# Mutations in an antibody Fv against a DUF3850 domain-containing protein

The target is a DUF3850 domain-containing protein from Arundinibacter roseus.

Target sequence: MNEYAITSTPIRYENLIQGNLKFLIIEQVFFDEKVCIGDRLMIKERCAIKGEFTGRSAEFMITSVEKSFTMKGLHEAFLGLSITKISEKLNGSI

Starting Fv, numbered sequentially along each chain (H: heavy, L: light; target residues have no prefix): VH: QVQLVESGGGVVQPGRSLRLSCAASGFNFSYAGLHWVRQAPGKGLEWVAVIMITQDQDSYIESVKGRFTISRDNSKNTLYLQMNSLRVEDTAVYYCALTRVKGNKIYYNWGQGTLVTVSS VL: DVVMTQSPLSLAVTLGQPASISCRSTQSLVSSDGKISVNWFQQRPGQSPRRLIYKYSNRDSGVPDRFSGSESGTDFTLKISRVEAEDVGLYYCMQSNQPIRTFGQGTKVEIK

Here is the predicted structure of the unmutated complex.
């Protein structure tokens, strides 16, 4: 089980936390290894203007992985991920 | 043909700034991973910074955080590295590098490098 | 951060003889599906780096079969079965399990 970290703008982060957004597209080229179902994704909120982390983060589990081979219209540079929230960190620890 | 050409290197005193540019051609710039890698004289390669496309995020090695900024201009097919508060230990050849996916395989391409010398 | 430690840092080899370079990571680089994100690069004098091996043992296109890679846990090995004059240069292991890659210190290979 692998764990990855990515950043999110505050608006997108809030939609992820609220469950309004359950899907991400990520760049395959930054992760040389395959992302698998069951892998963990730590999403960290980052201020869009100042570029500083706000201290909020949440852990998600990857529930599906789509590639250009299986999803026409998705460029081969990207992966499509379905995700489900596991936990939130509210105090900026870790 | 994929081309990466770095520019902006030179000799500067500690505490000063430089901006490196990497002009790219021969590939779809918007679908490439973009990186800066450096090599200090007589030393090994060190991956310095990366900029992601879809998540609007950039990552840096600890020694340059707060001083260096990676950025891209897709309209000009150009990658930048703004280097502020330069230190002697930042002296290195700086390579622009890209990663591309083709057929479930990642390909690497490198520029020729541009020399940055920080000395008093 | 993942630290990659190479040994030796310098290696003098007689033409036609084998060479072996090792690399150790501070963390497991095995993904949940068993894949291993370790690469080997060659940098000939005055040139940009070139990948030799990806996913610890797969040769990149155009890489001679005298180059091979292997793993044992967190230890990785690049072998050159018969060193040729063109093999002079610097060799790096690199982990690609993270967006910021990490290189080993490099191993300088020379003909003695």
């Amino acid at each position: 089980m692998n764990e990855y970290a990515i950043t999110s703008t505050p608006i997108r982060y809030e939609n992820l936390i609220q469950g309004n957004l359950k899907f991400l597209i990520i760049e395959q080229v930054f992760f040389d290894e395959k992302v698998c179902i069951g892998d963990r994704l730590m999403i960290k909120e980052r201020c869009a203007i100042k570029g500083e982390f706000t201290g909020r983060s949440a852990e998600f589990m990857i529930t599906s992985v789509e590639k250009s081979f299986t999803m026409k219209g998705l460029h081969e540079a990207f992966l499509g991920l379905s995700i489900t929230k596991i936990s939130e960190k509210l105090n900026g620890s870790i | 043909q994929v081309q990466l050409v770095e520019s902006g290197g030179g000799v500067v005193q500690p505490g000063r700034s430089l901006r490196l540019s990497c002009a790219a051609s021969g590939f779809n710039f918007s679908y490439a991973g973009l990186h800066w890698v450096r090599q200090a004289p007589g030393k090994g390669l060190e991956w310095v910074a990366v900029i992601m496309i879809t998540q609007d995020q950039d990552s840096y090695i600890e020694s340059v955080k707060g001083r260096f900024t990676i950025s891209r201009d897709n309209s000009k097919n150009t990658l930048y590295l703004q280097m502020n508060s330069l230190r002697v230990e930042d002296t290195a050849v700086y390579y622009c590098a890209l990663t591309r996916v083709k057929g479930n395989k990642i390909y690497y391409n490198w520029g020729q490098g541009t020399l940055v010398t920080v000395s008093s | 951060d993942v630290v990659m430690t190479q040994s030796p840092l310098s290696l003098a080899v007689t033409l036609g003889q084998p060479a072996s370079i090792s690399c150790r990571s501070t963390q497991s680089l095995v993904s949940s599906d068993g894949k291993i994100s370790v690469n080997w690069f060659q940098q000939r004098p005055g040139q940009s780096p070139r990948r030799l091996i990806y996913k610890y043992s797969n040769r990149d296109s155009g890489v001679p079969d005298r180059f091979s890679g292997s793993e044992s846990g967190t230890d990785f090995t690049l072998k050159i079965s018969r060193v040729e004059a063109e093999d002079v240069g610097l060799y790096y292991c690199m982990q690609s399990n993270q967006p910021i890659r990490t290189f080993g210190q490099g191993t300088k290979v020379e003909i003695k």

Every structure and every judgement of binding here comes from computational prediction rather than measurement.

## The heavy-chain loops and their light-chain neighbours

The first mutant is H:D58E + H:T99L + H:V101I. H:D58 makes a salt bridge and a backbone hydrogen bond with R46, H:T99 rests against V29, and H:V101 meets Q28, E76 and A77. The predicted verdict is an improved binder, and all three mutations are kept. H:E58 retains the salt bridge, H:L99 stays on V29, and H:I101 additionally reaches V29 and E33. Larger aliphatic groups may cover V29 better, although no mutation is isolated.

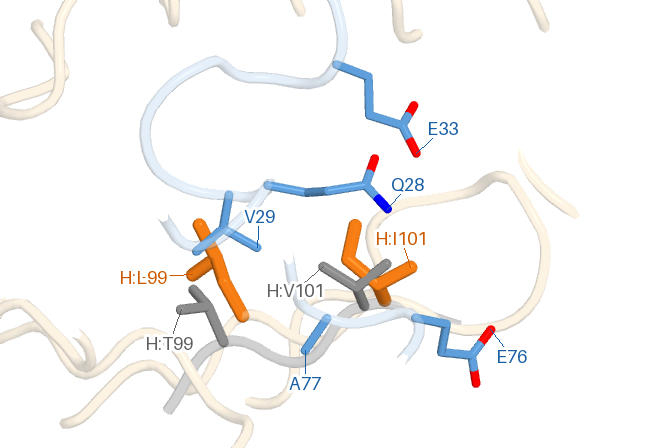
H:V101I and H:T99L with Q28, V29, E33, E76 and A77, showing old side chains in gray, new ones in orange and target residues in blue. Here and below, any dashes link polar atoms that lie close in one sampled model; some don't hold up in repeat predictions, and the text doesn't count them.

In H:Y31F + H:L99F + H:I101T + H:G103F, those two aliphatic residues change along with H:Y31, which lies against H75, A77 and F78, and H:G103, whose backbone bonds to E76. Per the model, the combination probably lowers affinity greatly, and it is dropped. No reliable pose emerges, so contacts cannot explain the loss.

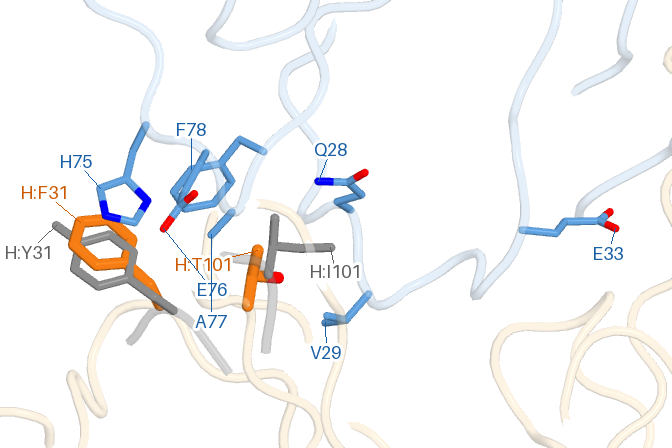
H:I101T and H:Y31F with Q28, V29, E33 and H75 to F78.

H:E58N + H:N104D + L:D33K + L:Q98E redistributes charge. Beforehand, H:E58 pairs with R46 and L:D33 contacts C36, while H:N104 and L:Q98 only graze E33 and E3, respectively. Predicted binding improves, making this the best design so far. The pose shifts: H:N58 bonds to R46 through its backbone, and H:Q57 gains contacts with R46 and C47. The other new residues touch the target only lightly, so the benefit may lie in overall placement.

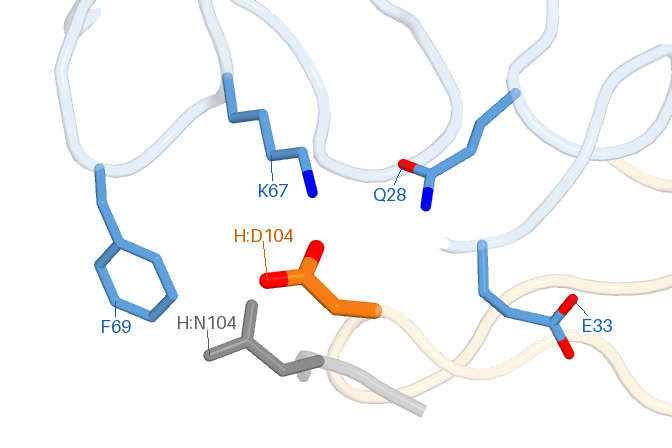
H:N104D with Q28, E33, K67 and F69.

H:Y108W enlarges a CDR-H3 residue that has no stable target contact. The computed verdict is an equivalent binder, and tyrosine stays. Tryptophan also fails to engage the target in this pose, which probably explains the indifference.

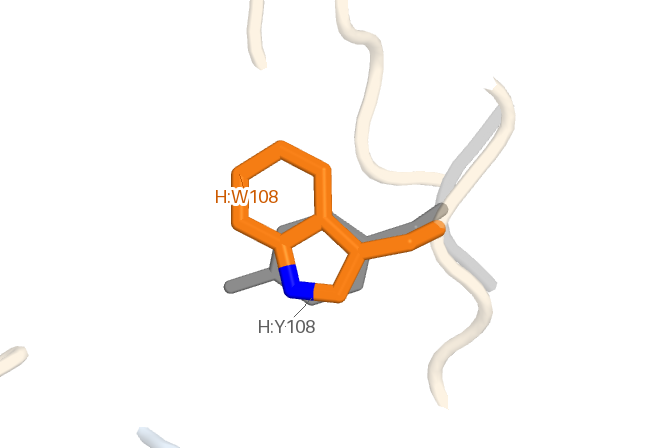
H:Y108W, with no target residue close enough to draw.

H:T54Y replaces a CDR-H2 threonine that nestles against I25, I26, E27 and F78, bonding to E27 through both side chain and backbone. Per the model, affinity probably falls sharply, and threonine is retained. Tyrosine keeps the backbone bond but loses the side-chain bond and the packing with I26 and E27. This strand seems to suit a short hydroxyl-bearing residue better than a ring.

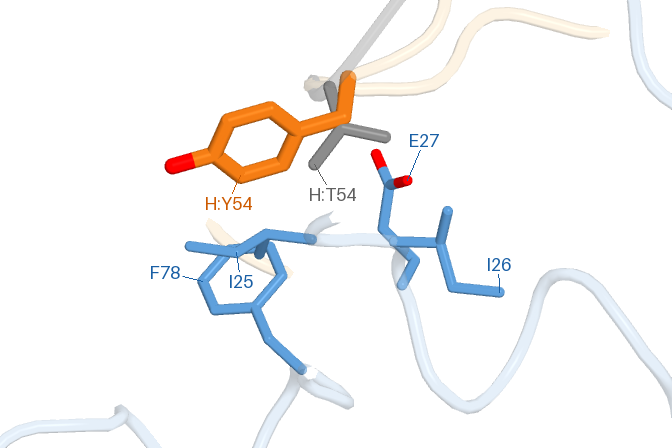
H:T54Y with I25, I26, E27 and F78.

H:G33W + L:S28Y + L:S32H + L:S96H puts rings in place of small residues. H:G33 brushes V29, L:S28 has no lasting contact, L:S32 skims E59, and L:S96 hydrogen-bonds to D32. Predicted binding deteriorates greatly, and the mutant is discarded. Crowding is plausible, but without a dependable pose the cause cannot be located.

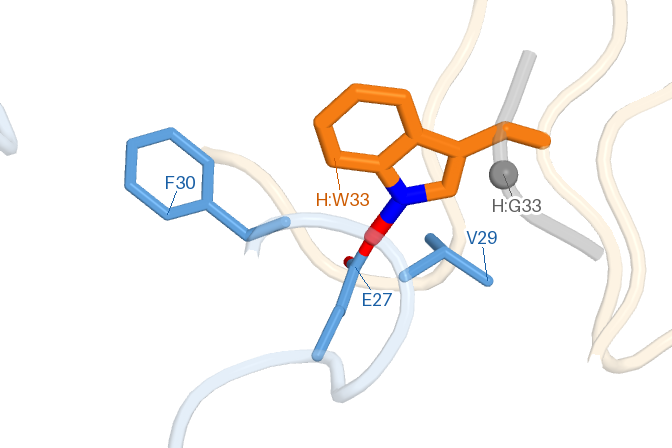
H:G33W with E27, V29 and F30.

H:Y31P + H:N58P + L:S32D alters the tyrosine on H75, A77 and F78, the asparagine bonded to R46, and the serine near E59. The modelled verdict is an impaired binder, so none is kept. Both prolines preserve their predecessors' contacts, while L:D32 has no steady partner. Elsewhere, H:I101 loses A77 and H:I106 its bond to E33, perhaps because proline's restricted backbone disturbs the loops.

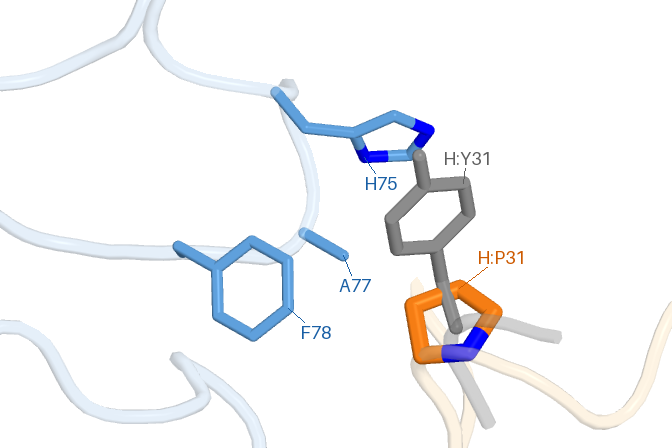
H:Y31P with H75, A77 and F78.

## CDR-L3 and CDR-H3 around V29 to D32

L:S96G removes the side chain that hydrogen-bonds to D32. Per the model, this probably boosts affinity, and the mutant becomes the best design so far. Glycine now bonds to D32 backbone to backbone, while CDR-H2 gains hydrogen bonds to I25, T9 and R46. Removing the side chain may let the target loop approach more closely and reseat the wider interface.

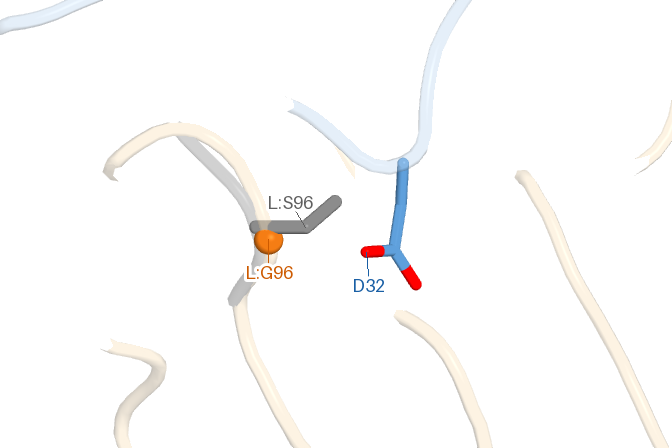
L:S96G with D32.

H:I101Y + L:G96F + L:E98D changes that glycine together with H:I101, now resting on Q28, and L:E98, resting on A5. Computed binding deteriorates severely, and the mutations are dropped. Yet all three gain contacts: H:Y101 bonds to the backbone of F31 and E33, L:F96 lies against F30 and D32, and L:D98 bonds to I6. These local gains do not explain the result, though the rings may wedge the partners into a poorer fit.

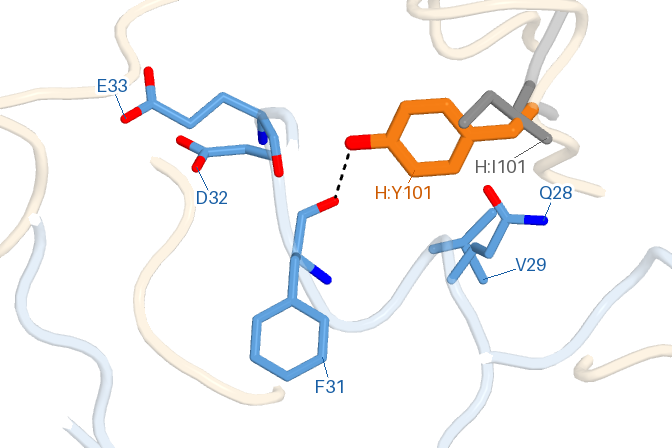
H:I101Y with Q28, V29, F31, D32 and E33.

H:L99Y exchanges the leucine on V29 for an aromatic residue. The predicted verdict is a heavily impaired binder, and leucine stays. Tyrosine still meets V29, while CDR-H2 loses bonds to I25 and T9. The contacts leave the cause uncertain, but limited room for a ring would also fit the earlier mutant containing H:L99F.

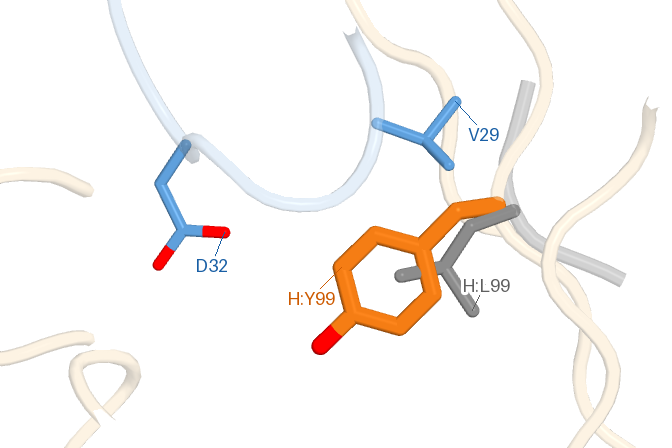
H:L99Y with V29 and D32.

L:G34R + L:E98D + L:P99E + L:R101S is confined to the light chain. The L:G34 backbone bonds to E3, L:E98 contacts A5, and L:P99 sits against I6, F30 and F31. L:R101 bonds to the backbone of V29 and F30, touches F31 and pairs with D32. Per the model, affinity probably drops steeply, and the mutant is rejected. In a shifted pose, L:R34 meets E3 and L:E99 reaches T7 and R46, but L:D98 and L:S101 disengage. Losing the arginine's network and the proline's hydrophobic packing is a likely cost, though neither is tested alone.

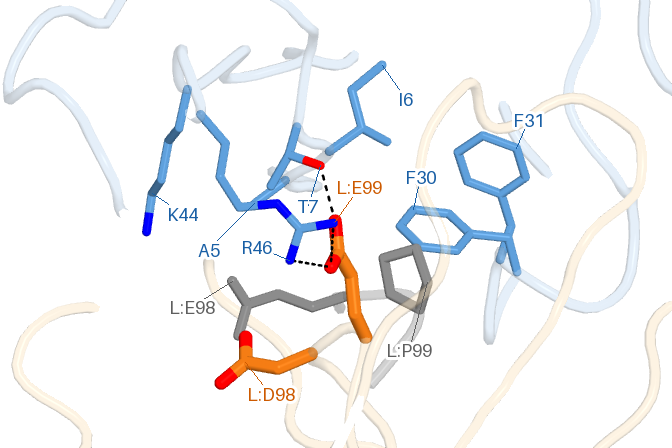
L:P99E and L:E98D with A5, I6, T7, F30, F31, K44 and R46.

H:Y108K replaces a tyrosine that, in the best design so far, hydrogen-bonds to D32. Expected binding deteriorates greatly, so tyrosine remains. Lysine could in principle pair with the aspartate, but the complex cannot be placed with confidence. The position may need an aromatic shape more than a complementary charge.

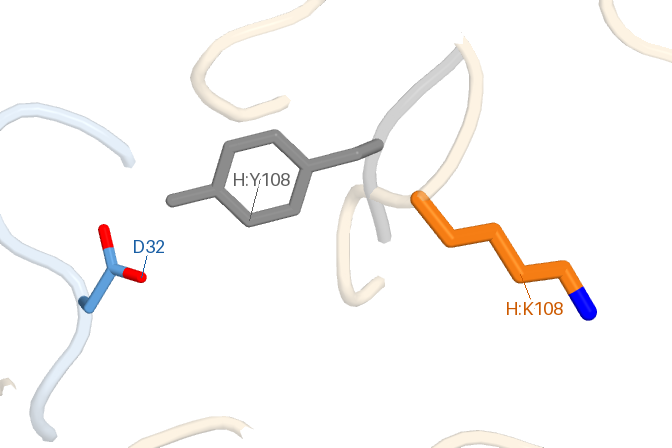
H:Y108K with D32, the mutant laid onto the earlier design's pose.

## The target's N-terminus and the acidic pair D32 and E33

L:K33D restores the starting aspartate where lysine only grazes M1 and E3. The computed verdict is a greatly impaired binder, and lysine is kept. Aspartate still brushes M1, while H:T54 loses a bond to E27 and H:D56 its bonds to T9. The faint local contacts explain little, but longer-range repulsion from acidic residues such as E3 is possible.

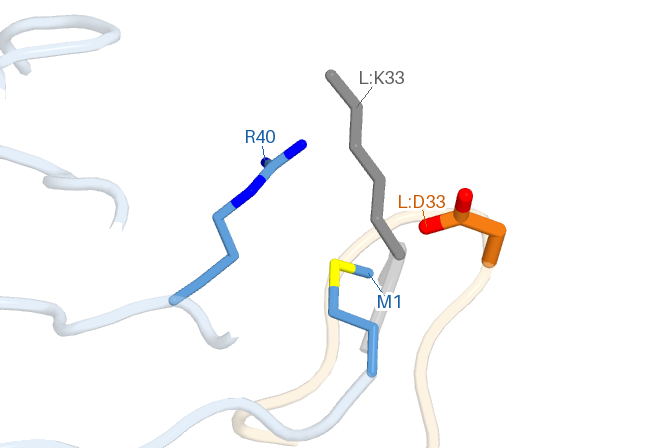
L:K33D with M1 and R40.

L:K55S shortens a CDR-L2 lysine lying against E33. Per the model, affinity probably changes little, and the mutation is not adopted. Serine hydrogen-bonds to E33, apparently a fair exchange. CDR-H2 bonds to I25 and T9 vanish here too, suggesting that their loss alone does not account for earlier declines.

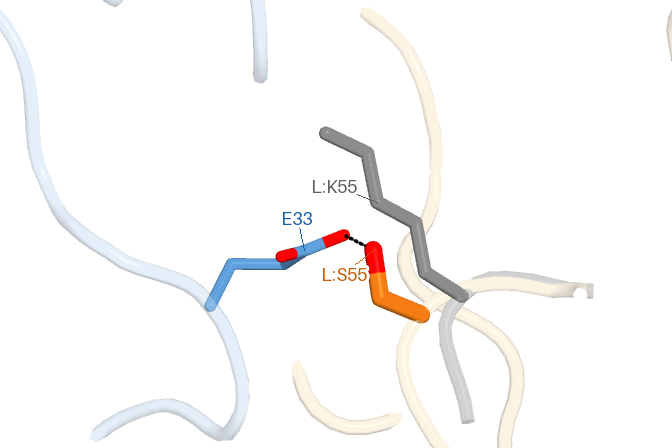
L:K55S with E33.

H:Y108W returns, now in a background where the tyrosine hydrogen-bonds to D32. Predicted binding improves, and the mutation is kept. Tryptophan both bonds to D32 and packs against it, while H:Q55 gains hydrogen bonds to T7. The larger ring, neutral earlier, probably helps only once D32 is within reach, as it has been since L:S96G.

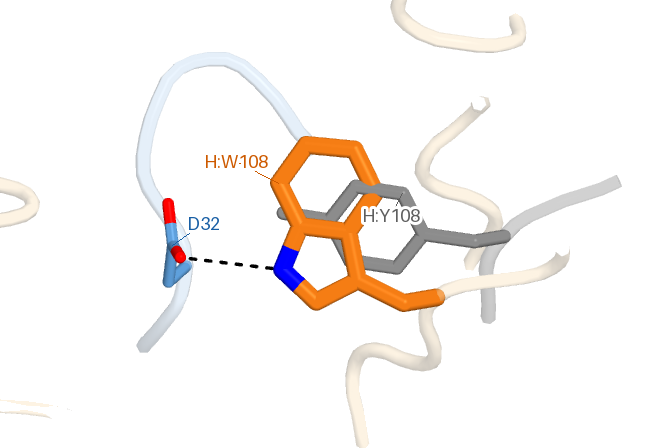
H:Y108W with D32.

## The interface as a whole

The best design overall is H:D58N + H:T99L + H:V101I + H:N104D + H:Y108W + L:D33K + L:S96G + L:Q98E. It has a confidently modelled interface and is predicted to bind far better than the starting Fv.

Final sequence: VH: QVQLVESGGGVVQPGRSLRLSCAASGFNFSYAGLHWVRQAPGKGLEWVAVIMITQDQNSYIESVKGRFTISRDNSKNTLYLQMNSLRVEDTAVYYCALLRIKGDKIYWNWGQGTLVTVSS VL: DVVMTQSPLSLAVTLGQPASISCRSTQSLVSSKGKISVNWFQQRPGQSPRRLIYKYSNRDSGVPDRFSGSESGTDFTLKISRVEAEDVGLYYCMQGNEPIRTFGQGTKVEIK

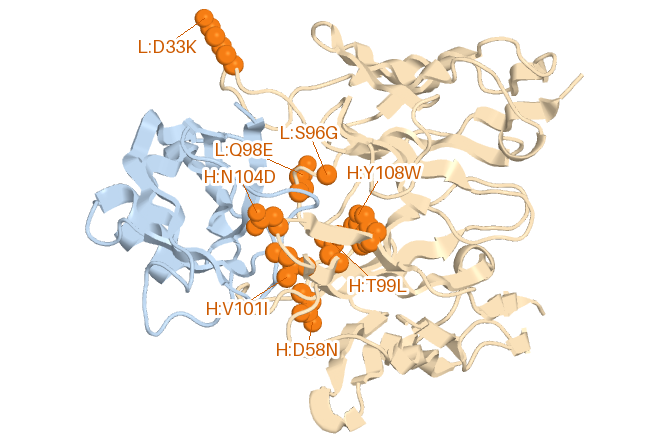
The final complex, with the target pale blue, the binder pale orange and side chains that differ from the start as orange spheres.

The predictions favor a close fit around the target's V29 to E33 loop. This means an aliphatic H:L99 on V29, tryptophan at H:108 once it can reach D32, and glycine at L:96. Arginine at L:101 pairs with D32, proline at L:99 covers F30 and isoleucine at H:101 meets Q28, although support for these three comes only from combined mutations.

Outside that loop, the predictions favor a compact, hydrogen-bonding threonine at H:54 against I25 to E27, and lysine over aspartate at L:33. H:Y31 covers H75, A77 and F78 and H:Q57 engages R46, while L:55 accepts either lysine or serine. The changes to avoid are tyrosine at H:54 or H:99, lysine at H:108 and aspartate at L:33, and, less certainly, rings at L:96 and prolines at H:31 and H:58. Added bulk appears to help only where the pose offers both room and a partner.